User: The target is an ester cyclase from Micrococcales, possibly just one domain of it: MGDADDLREAYGRFIAALEANDADALAAIVSPDIVDHDALPGQAPGREGVVRWMRGMHAGLSDLSGVVEDTVVEGDKIASRITWRGTHVGSFLGLPATGKSVSLGSMHLLRFENGLATDWWGVPDLYGALTRLGATFELPPA

The starting design is a 66-residue minibinder: RRRYNMDLPDNGLYAIAKRPEDSEAYFIMHVIDADSTEDEAEELLEAYREAMPDDDVVLATVYLDD

How does it sit on the target?

Reply: Structures and outcomes alike are computed, with no lab measurement behind them. The binder's third strand pairs with the target's T136–E138 strand through the backbones of T61 and Y63. On its second strand, I28 rests against target L126, Y127 and F137, while V31 meets target L93, G94 and L130. Binder L13 and L64 share target L95, and binder H30, A47 and Y48 cover the target's L40–P41 loop.

User: Does H30→I/L44→W/Y63→L strengthen binding?

Reply: No, predicted binding weakens. The variant cannot be placed confidently, so its contacts are unknown. Originally H30 touches target L40, helix residue L44 has no steady partner, and Y63's side chain hydrogen-bonds to target E138. Leucine cannot make that bond, though any of the substitutions could be responsible.

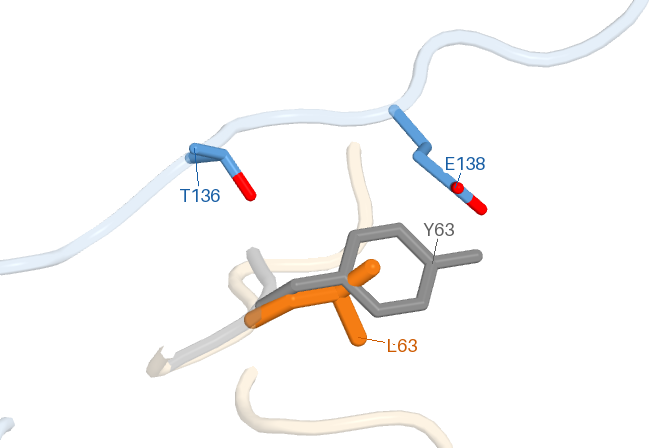
Y63→L beside target T136 and E138, with the old side chain gray, the new one orange and the target's residues blue. Dashes in these pictures mark polar contacts in a single prediction; the text follows the consensus of the predictions, so the two can differ.

User: Does L13→Q/D33→Y/A60→L loosen the hold on the target?

Reply: Yes, the modelled hold is reduced, and no reliable arrangement emerges. Glutamine replaces a first-strand leucine lying against target L95, while D33 and A60, which only graze the target, become bulkier. Lost nonpolar contact and crowding are both possible causes.

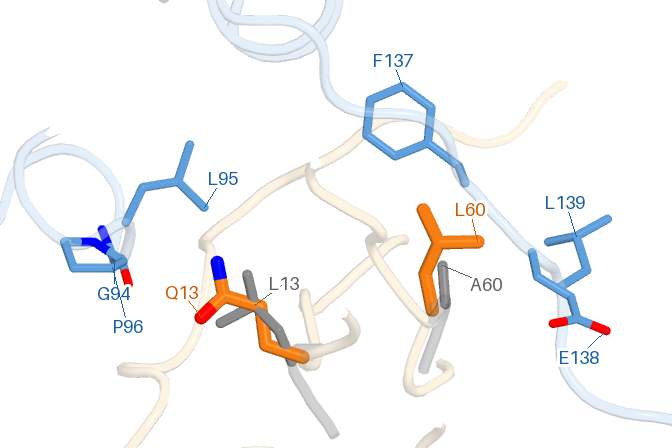
L13→Q and A60→L with target G94, L95, P96, F137, E138 and L139.

User: Might V58→F/L59→Q/D65→V bind more poorly?

Reply: No, binding should be similar, and the starting design remains the working design. On the third strand, F58 still lies against target P140 and Q59 still just brushes it. In the tail, V65 touches target G134 but loses the backbone hydrogen bond. Small shifts elsewhere, including binder Y26 reaching target Y127, may compensate.

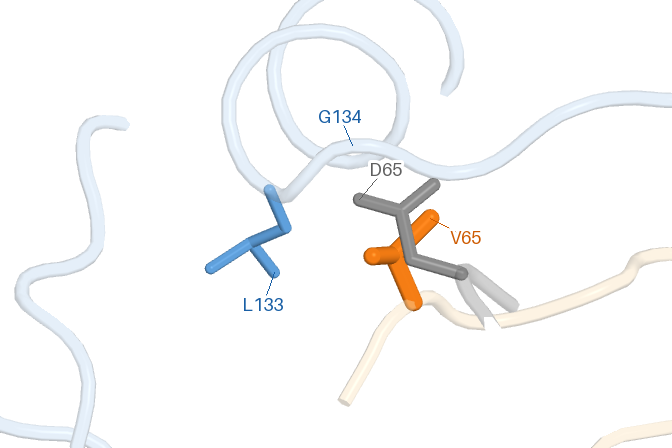
D65→V near target L133 and G134.

User: Does V31→F/A60→E/D65→E bring tighter binding?

Reply: No, predicted binding falls sharply, with no trustworthy placement. Phenylalanine may be too large for valine's space among target L93, G94 and L130, and E60 would put a negative charge near target E138. E65 lengthens the side chain beside target G134. Their effects cannot be separated.

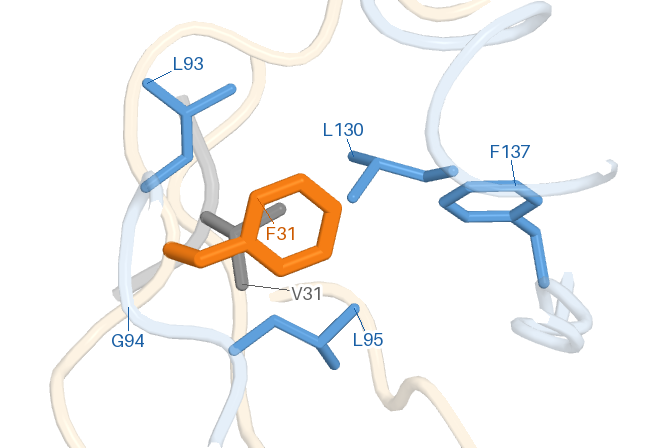
V31→F among target L93, G94, L95, L130 and F137.

User: Does L13→N/H30→M/V31→T reduce the binder's grip?

Reply: No, the computed grip is about the same, so nothing carries forward. M30 keeps the contact with target L40. N13 leaves target L95 and hydrogen-bonds to the backbone of G94, while T31 bonds to the backbone of target L93 and G94 but leaves L130. Polar bonds to this loop seem able to offset lost nonpolar packing.

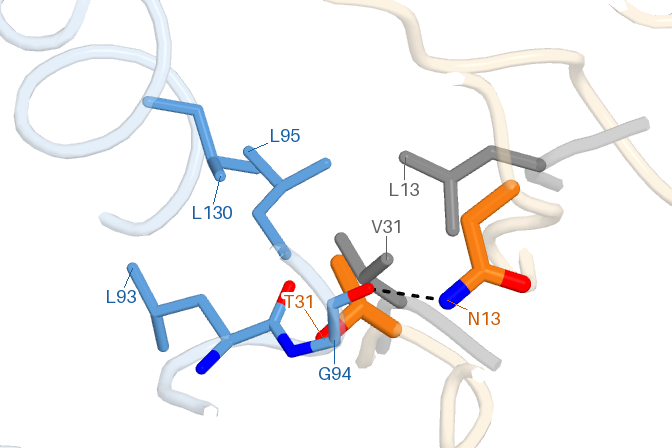
V31→T and L13→N with target L93, G94, L95 and L130.

User: Would Y63→R be expected to bind less well?

Reply: No, similar binding is expected, and it is not adopted. Arginine keeps the backbone pairing with target T136 but loses tyrosine's hydrogen bond and packing with E138. Binder H30 also slips off target L40. The strand pairing may be enough in this setting.

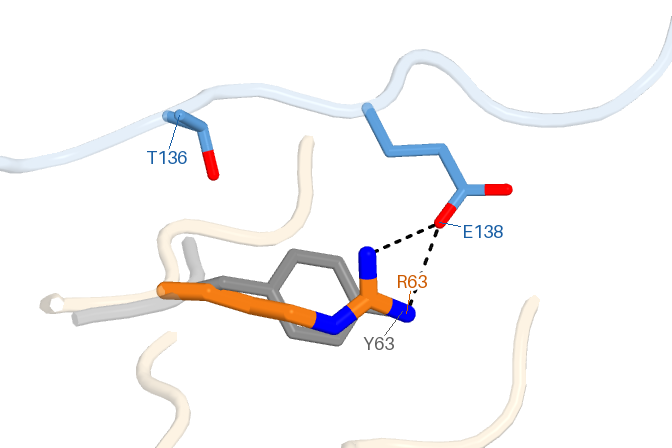
Y63→R beside target T136 and E138.

User: Is binding stronger with H30→Y/A34→N/A60→K?

Reply: No, it is predicted to weaken, and the binder's position becomes uncertain. Tyrosine adds bulk where H30 meets target L40. A34 and A60 previously just skim target G94 and E138–L139, respectively, and both become larger and polar. No single cause stands out.

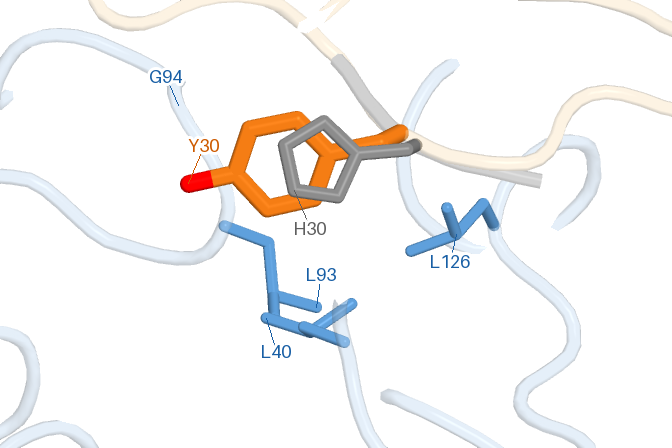
H30→Y with target L40, L93, G94 and L126.

User: Does L64→Y weaken the hold?

Reply: No, the predicted hold becomes firmer, and this is now the working design. Just past the third strand, leucine touches target L95 and A135, whereas tyrosine lies against L95 and P96. Aromatic rings often stack well on proline, which plausibly explains the gain.

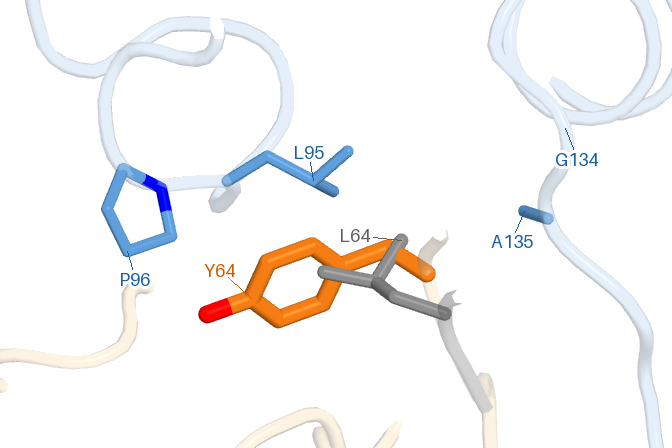
L64→Y with target L95, P96, G134 and A135.

User: Might H30→Y alone bind more poorly than that?

Reply: Yes, poorer binding is expected. Both rings touch target L40, so the contacts do not explain the drop. The site may suit histidine's smaller size.

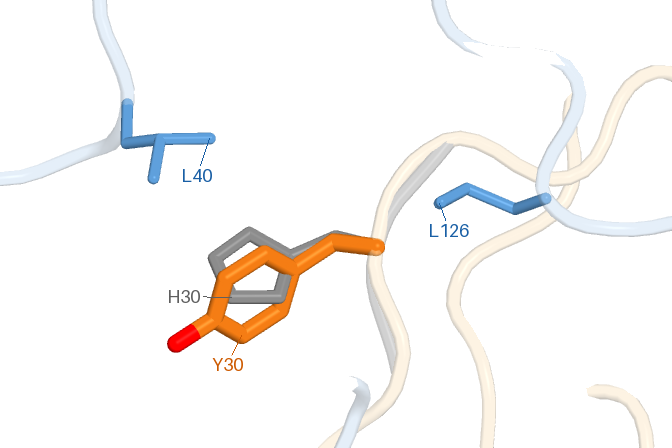
H30→Y near target L40 and L126.

User: Does L13→I improve binding?

Reply: No, modelled binding weakens. Isoleucine keeps target L95 and adds G94, but binder V31 loses its own contact with G94. The two neighbors may compete for that part of the loop.

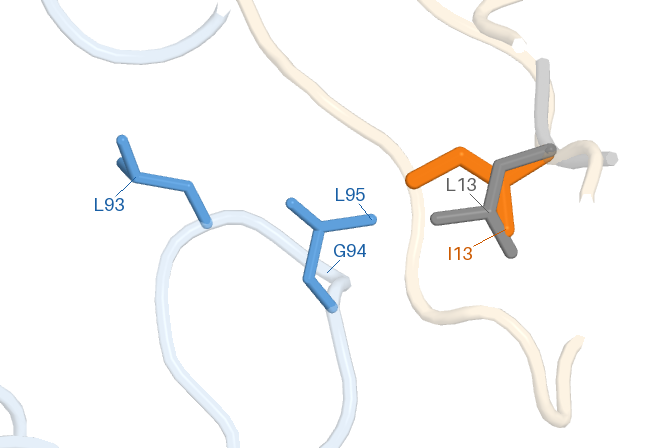
L13→I against target L93, G94 and L95.

User: Does Y48→F/Y63→R lessen the hold?

Reply: Yes, the computed hold is reduced. On the helix, F48 keeps target P41 and adds L40. R63 trades tyrosine's hydrogen bond and packing for a salt bridge with target E138, and binder V31 loses target G94. An exposed salt bridge competes with water, so it may be a poor exchange.

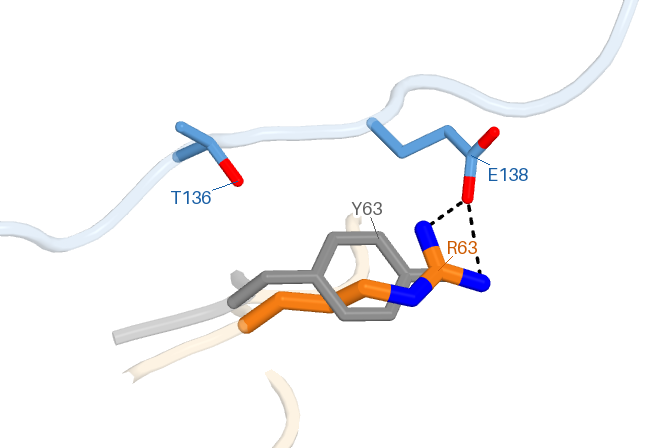
Y63→R with target T136 and E138.

User: Should Y63→R by itself bind worse, now that Y64 is present?

Reply: Yes, binding should be poorer. Arginine retains only the backbone pairing with target T136, and a new contact between binder M6 and target P140 does not rescue it. The substitution is neutral in the starting design, so tyrosine's contact with target E138 apparently matters more alongside Y64.

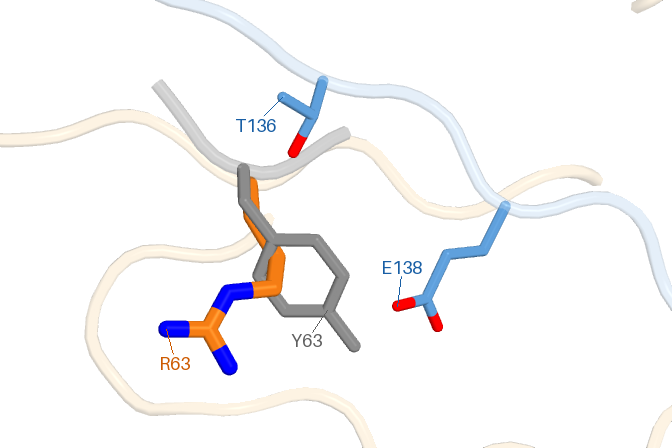
Y63→R next to target T136 and E138.

User: Does I28→L/V31→Q give stronger binding?

Reply: No, the prediction is weaker binding. L28 keeps target L126, Y127 and F137. In the working design V31 touches target L93 and G94, whereas the longer glutamine touches L93 and L130. Binder L13 loses target L95, which may outweigh small gains around binder Y63 and Y64.

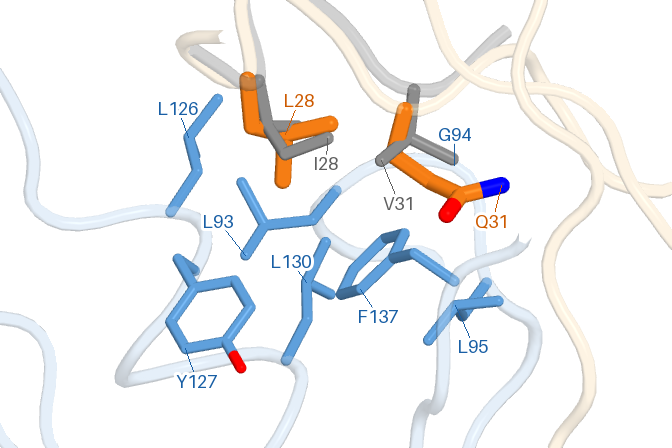
V31→Q and I28→L with target L93, G94, L95, L126, Y127, L130 and F137.

User: Does L13→I/V31→Q loosen the grip?

Reply: Yes, the predicted grip is greatly reduced. Both substitutions alter side chains resting on the target's L93–L95 loop, and may disturb the fit there. With no dependable model of the complex, the contacts cannot say how.

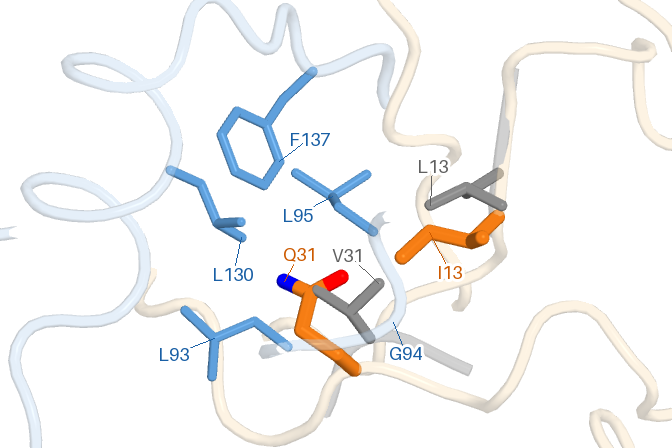
V31→Q and L13→I with target L93, G94, L95, L130 and F137.

User: Might I28→L/V31→Q/I32→F bind more poorly?

Reply: Yes, much poorer binding is expected. Q31 again swaps target G94 for L130, but L28 now misses target Y127, and binder Y64 picks up target L133. Loop residue F32 only brushes target L93 and G94. Since the drop is larger than with I28→L/V31→Q alone, the added ring probably upsets the fit while contributing little contact.

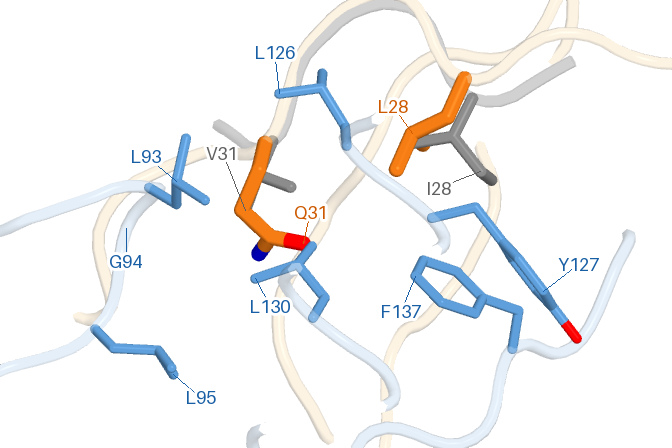
I28→L and V31→Q with target L93, G94, L95, L126, Y127, L130 and F137.

User: Does D33→H/Y48→K/V62→I tighten binding?

Reply: No, computed binding drops steeply, and no convincing placement is found. Lysine removes the ring on target P41, isoleucine enlarges a side chain already against target F137, and histidine alters a loop position grazing target G94. Any of these could contribute.

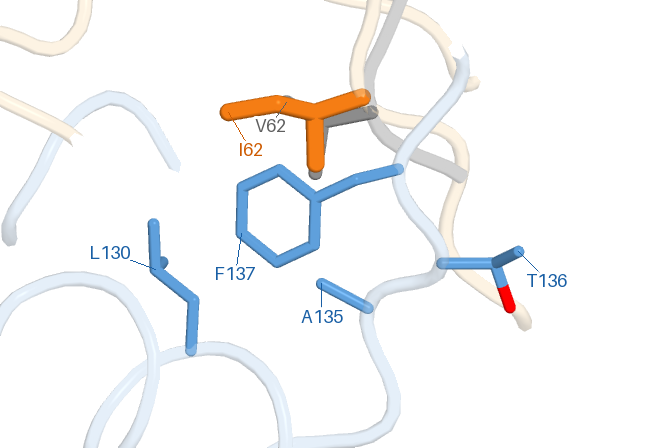
V62→I with target L130, A135, T136 and F137.

User: Does S23→E/D65→N reduce the hold?

Reply: Yes, the modelled hold is far weaker. Loop position 23 has no steady target contact either way. In the working design, D65 forms a salt bridge with target K100 and rests on G134, while neutral asparagine hardly reaches either. The lost charge pair is the likelier cause, although it is not isolated.

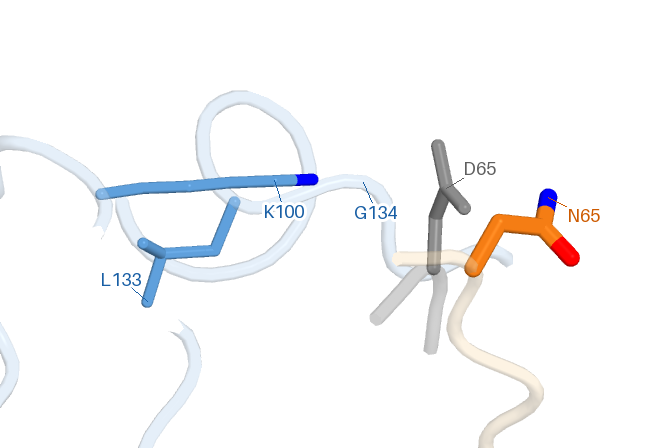
D65→N near target K100, L133 and G134.

User: Would I28→L/Y48→F/A60→V be expected to bind worse?

Reply: No, it should bind better, and all three substitutions enter the working design. L28 keeps target L126, Y127 and F137, and F48 stays on target P41. Where A60 only skims target E138–P140, valine packs against F137. A small branched side chain suits a strand and may fill a gap there, but the credit belongs to the set.

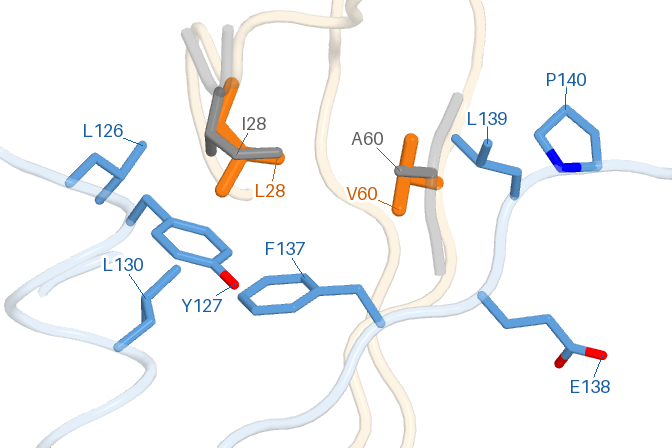
I28→L and A60→V with target L126, Y127, L130, F137, E138, L139 and P140.

User: On that background, does L13→I/V31→Q strengthen binding?

Reply: Yes, stronger binding is predicted, and both carry forward. I13 adds target G94 to its contact with L95, while Q31 gives up G94 and spans target L93 and L130, so they appear to divide the surface between them. The same pair is strongly unfavorable without L28, F48 and V60. Those may seat the binder differently, though the contacts do not establish that.

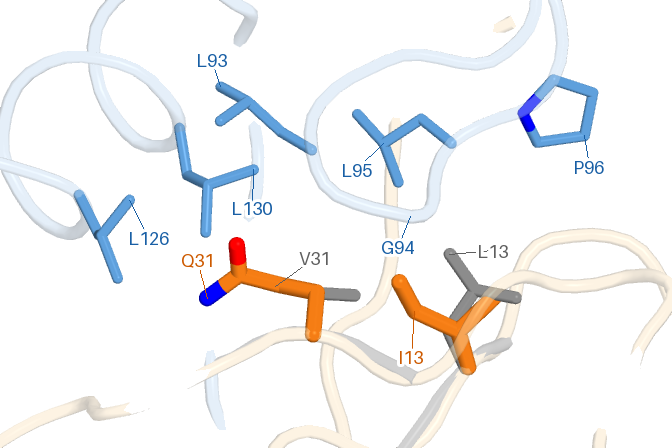
V31→Q and L13→I with target L93, G94, L95, P96, L126 and L130.

User: Which design is best overall?

Reply: That last variant, carrying L13→I/I28→L/V31→Q/Y48→F/A60→V/L64→Y. It has a confidently modelled interface and is predicted to bind far better than the start: RRRYNMDLPDNGIYAIAKRPEDSEAYFLMHQIDADSTEDEAEELLEAFREAMPDDDVVLVTVYYDD

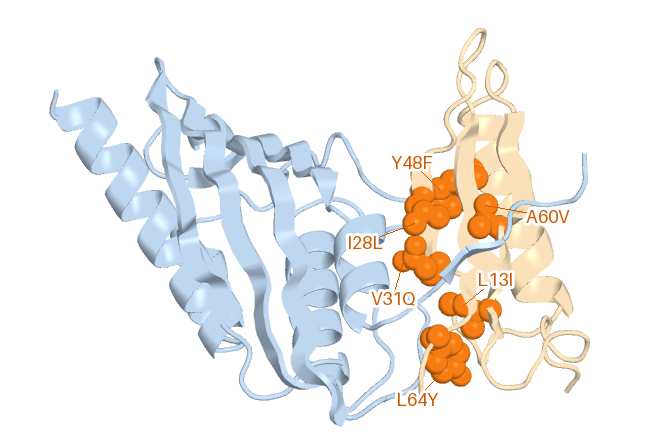
The final complex, with the target pale blue, the binder pale orange and side chains that differ from the start as orange spheres.

User: What does this target want from a binder?

Reply: The predictions favor a paired strand flanked by closely fitted nonpolar side chains. Binder T61 and Y63 pair with target E138 and T136, and tyrosine at 63 also engages E138 through its side chain. Medium-sized aliphatic residues, binder L28, V60 and V62, gather around target F137, with L28 also reaching L126 and Y127.

The target's L93–P96 loop favors an aromatic ring at binder position 64, the only gain traced to a single substitution. Binder I13 and Q31 suit that loop as a pair, but only with L28, F48 and V60 in place. Binder H30 and a ring at 48 cover target L40 and P41, and aspartate at 65 answers target K100.

The predictions argue against tyrosine at binder position 30, added bulk at 32 and, once Y64 is present, arginine at 63. Phenylalanine at 31, large or charged residues at 60, lysine at 48 and asparagine at 65 are also suspect, though they appear only in combinations. Substitutions here are best judged together with their surroundings, since the same pair can lower or raise predicted binding depending on the rest of the binder.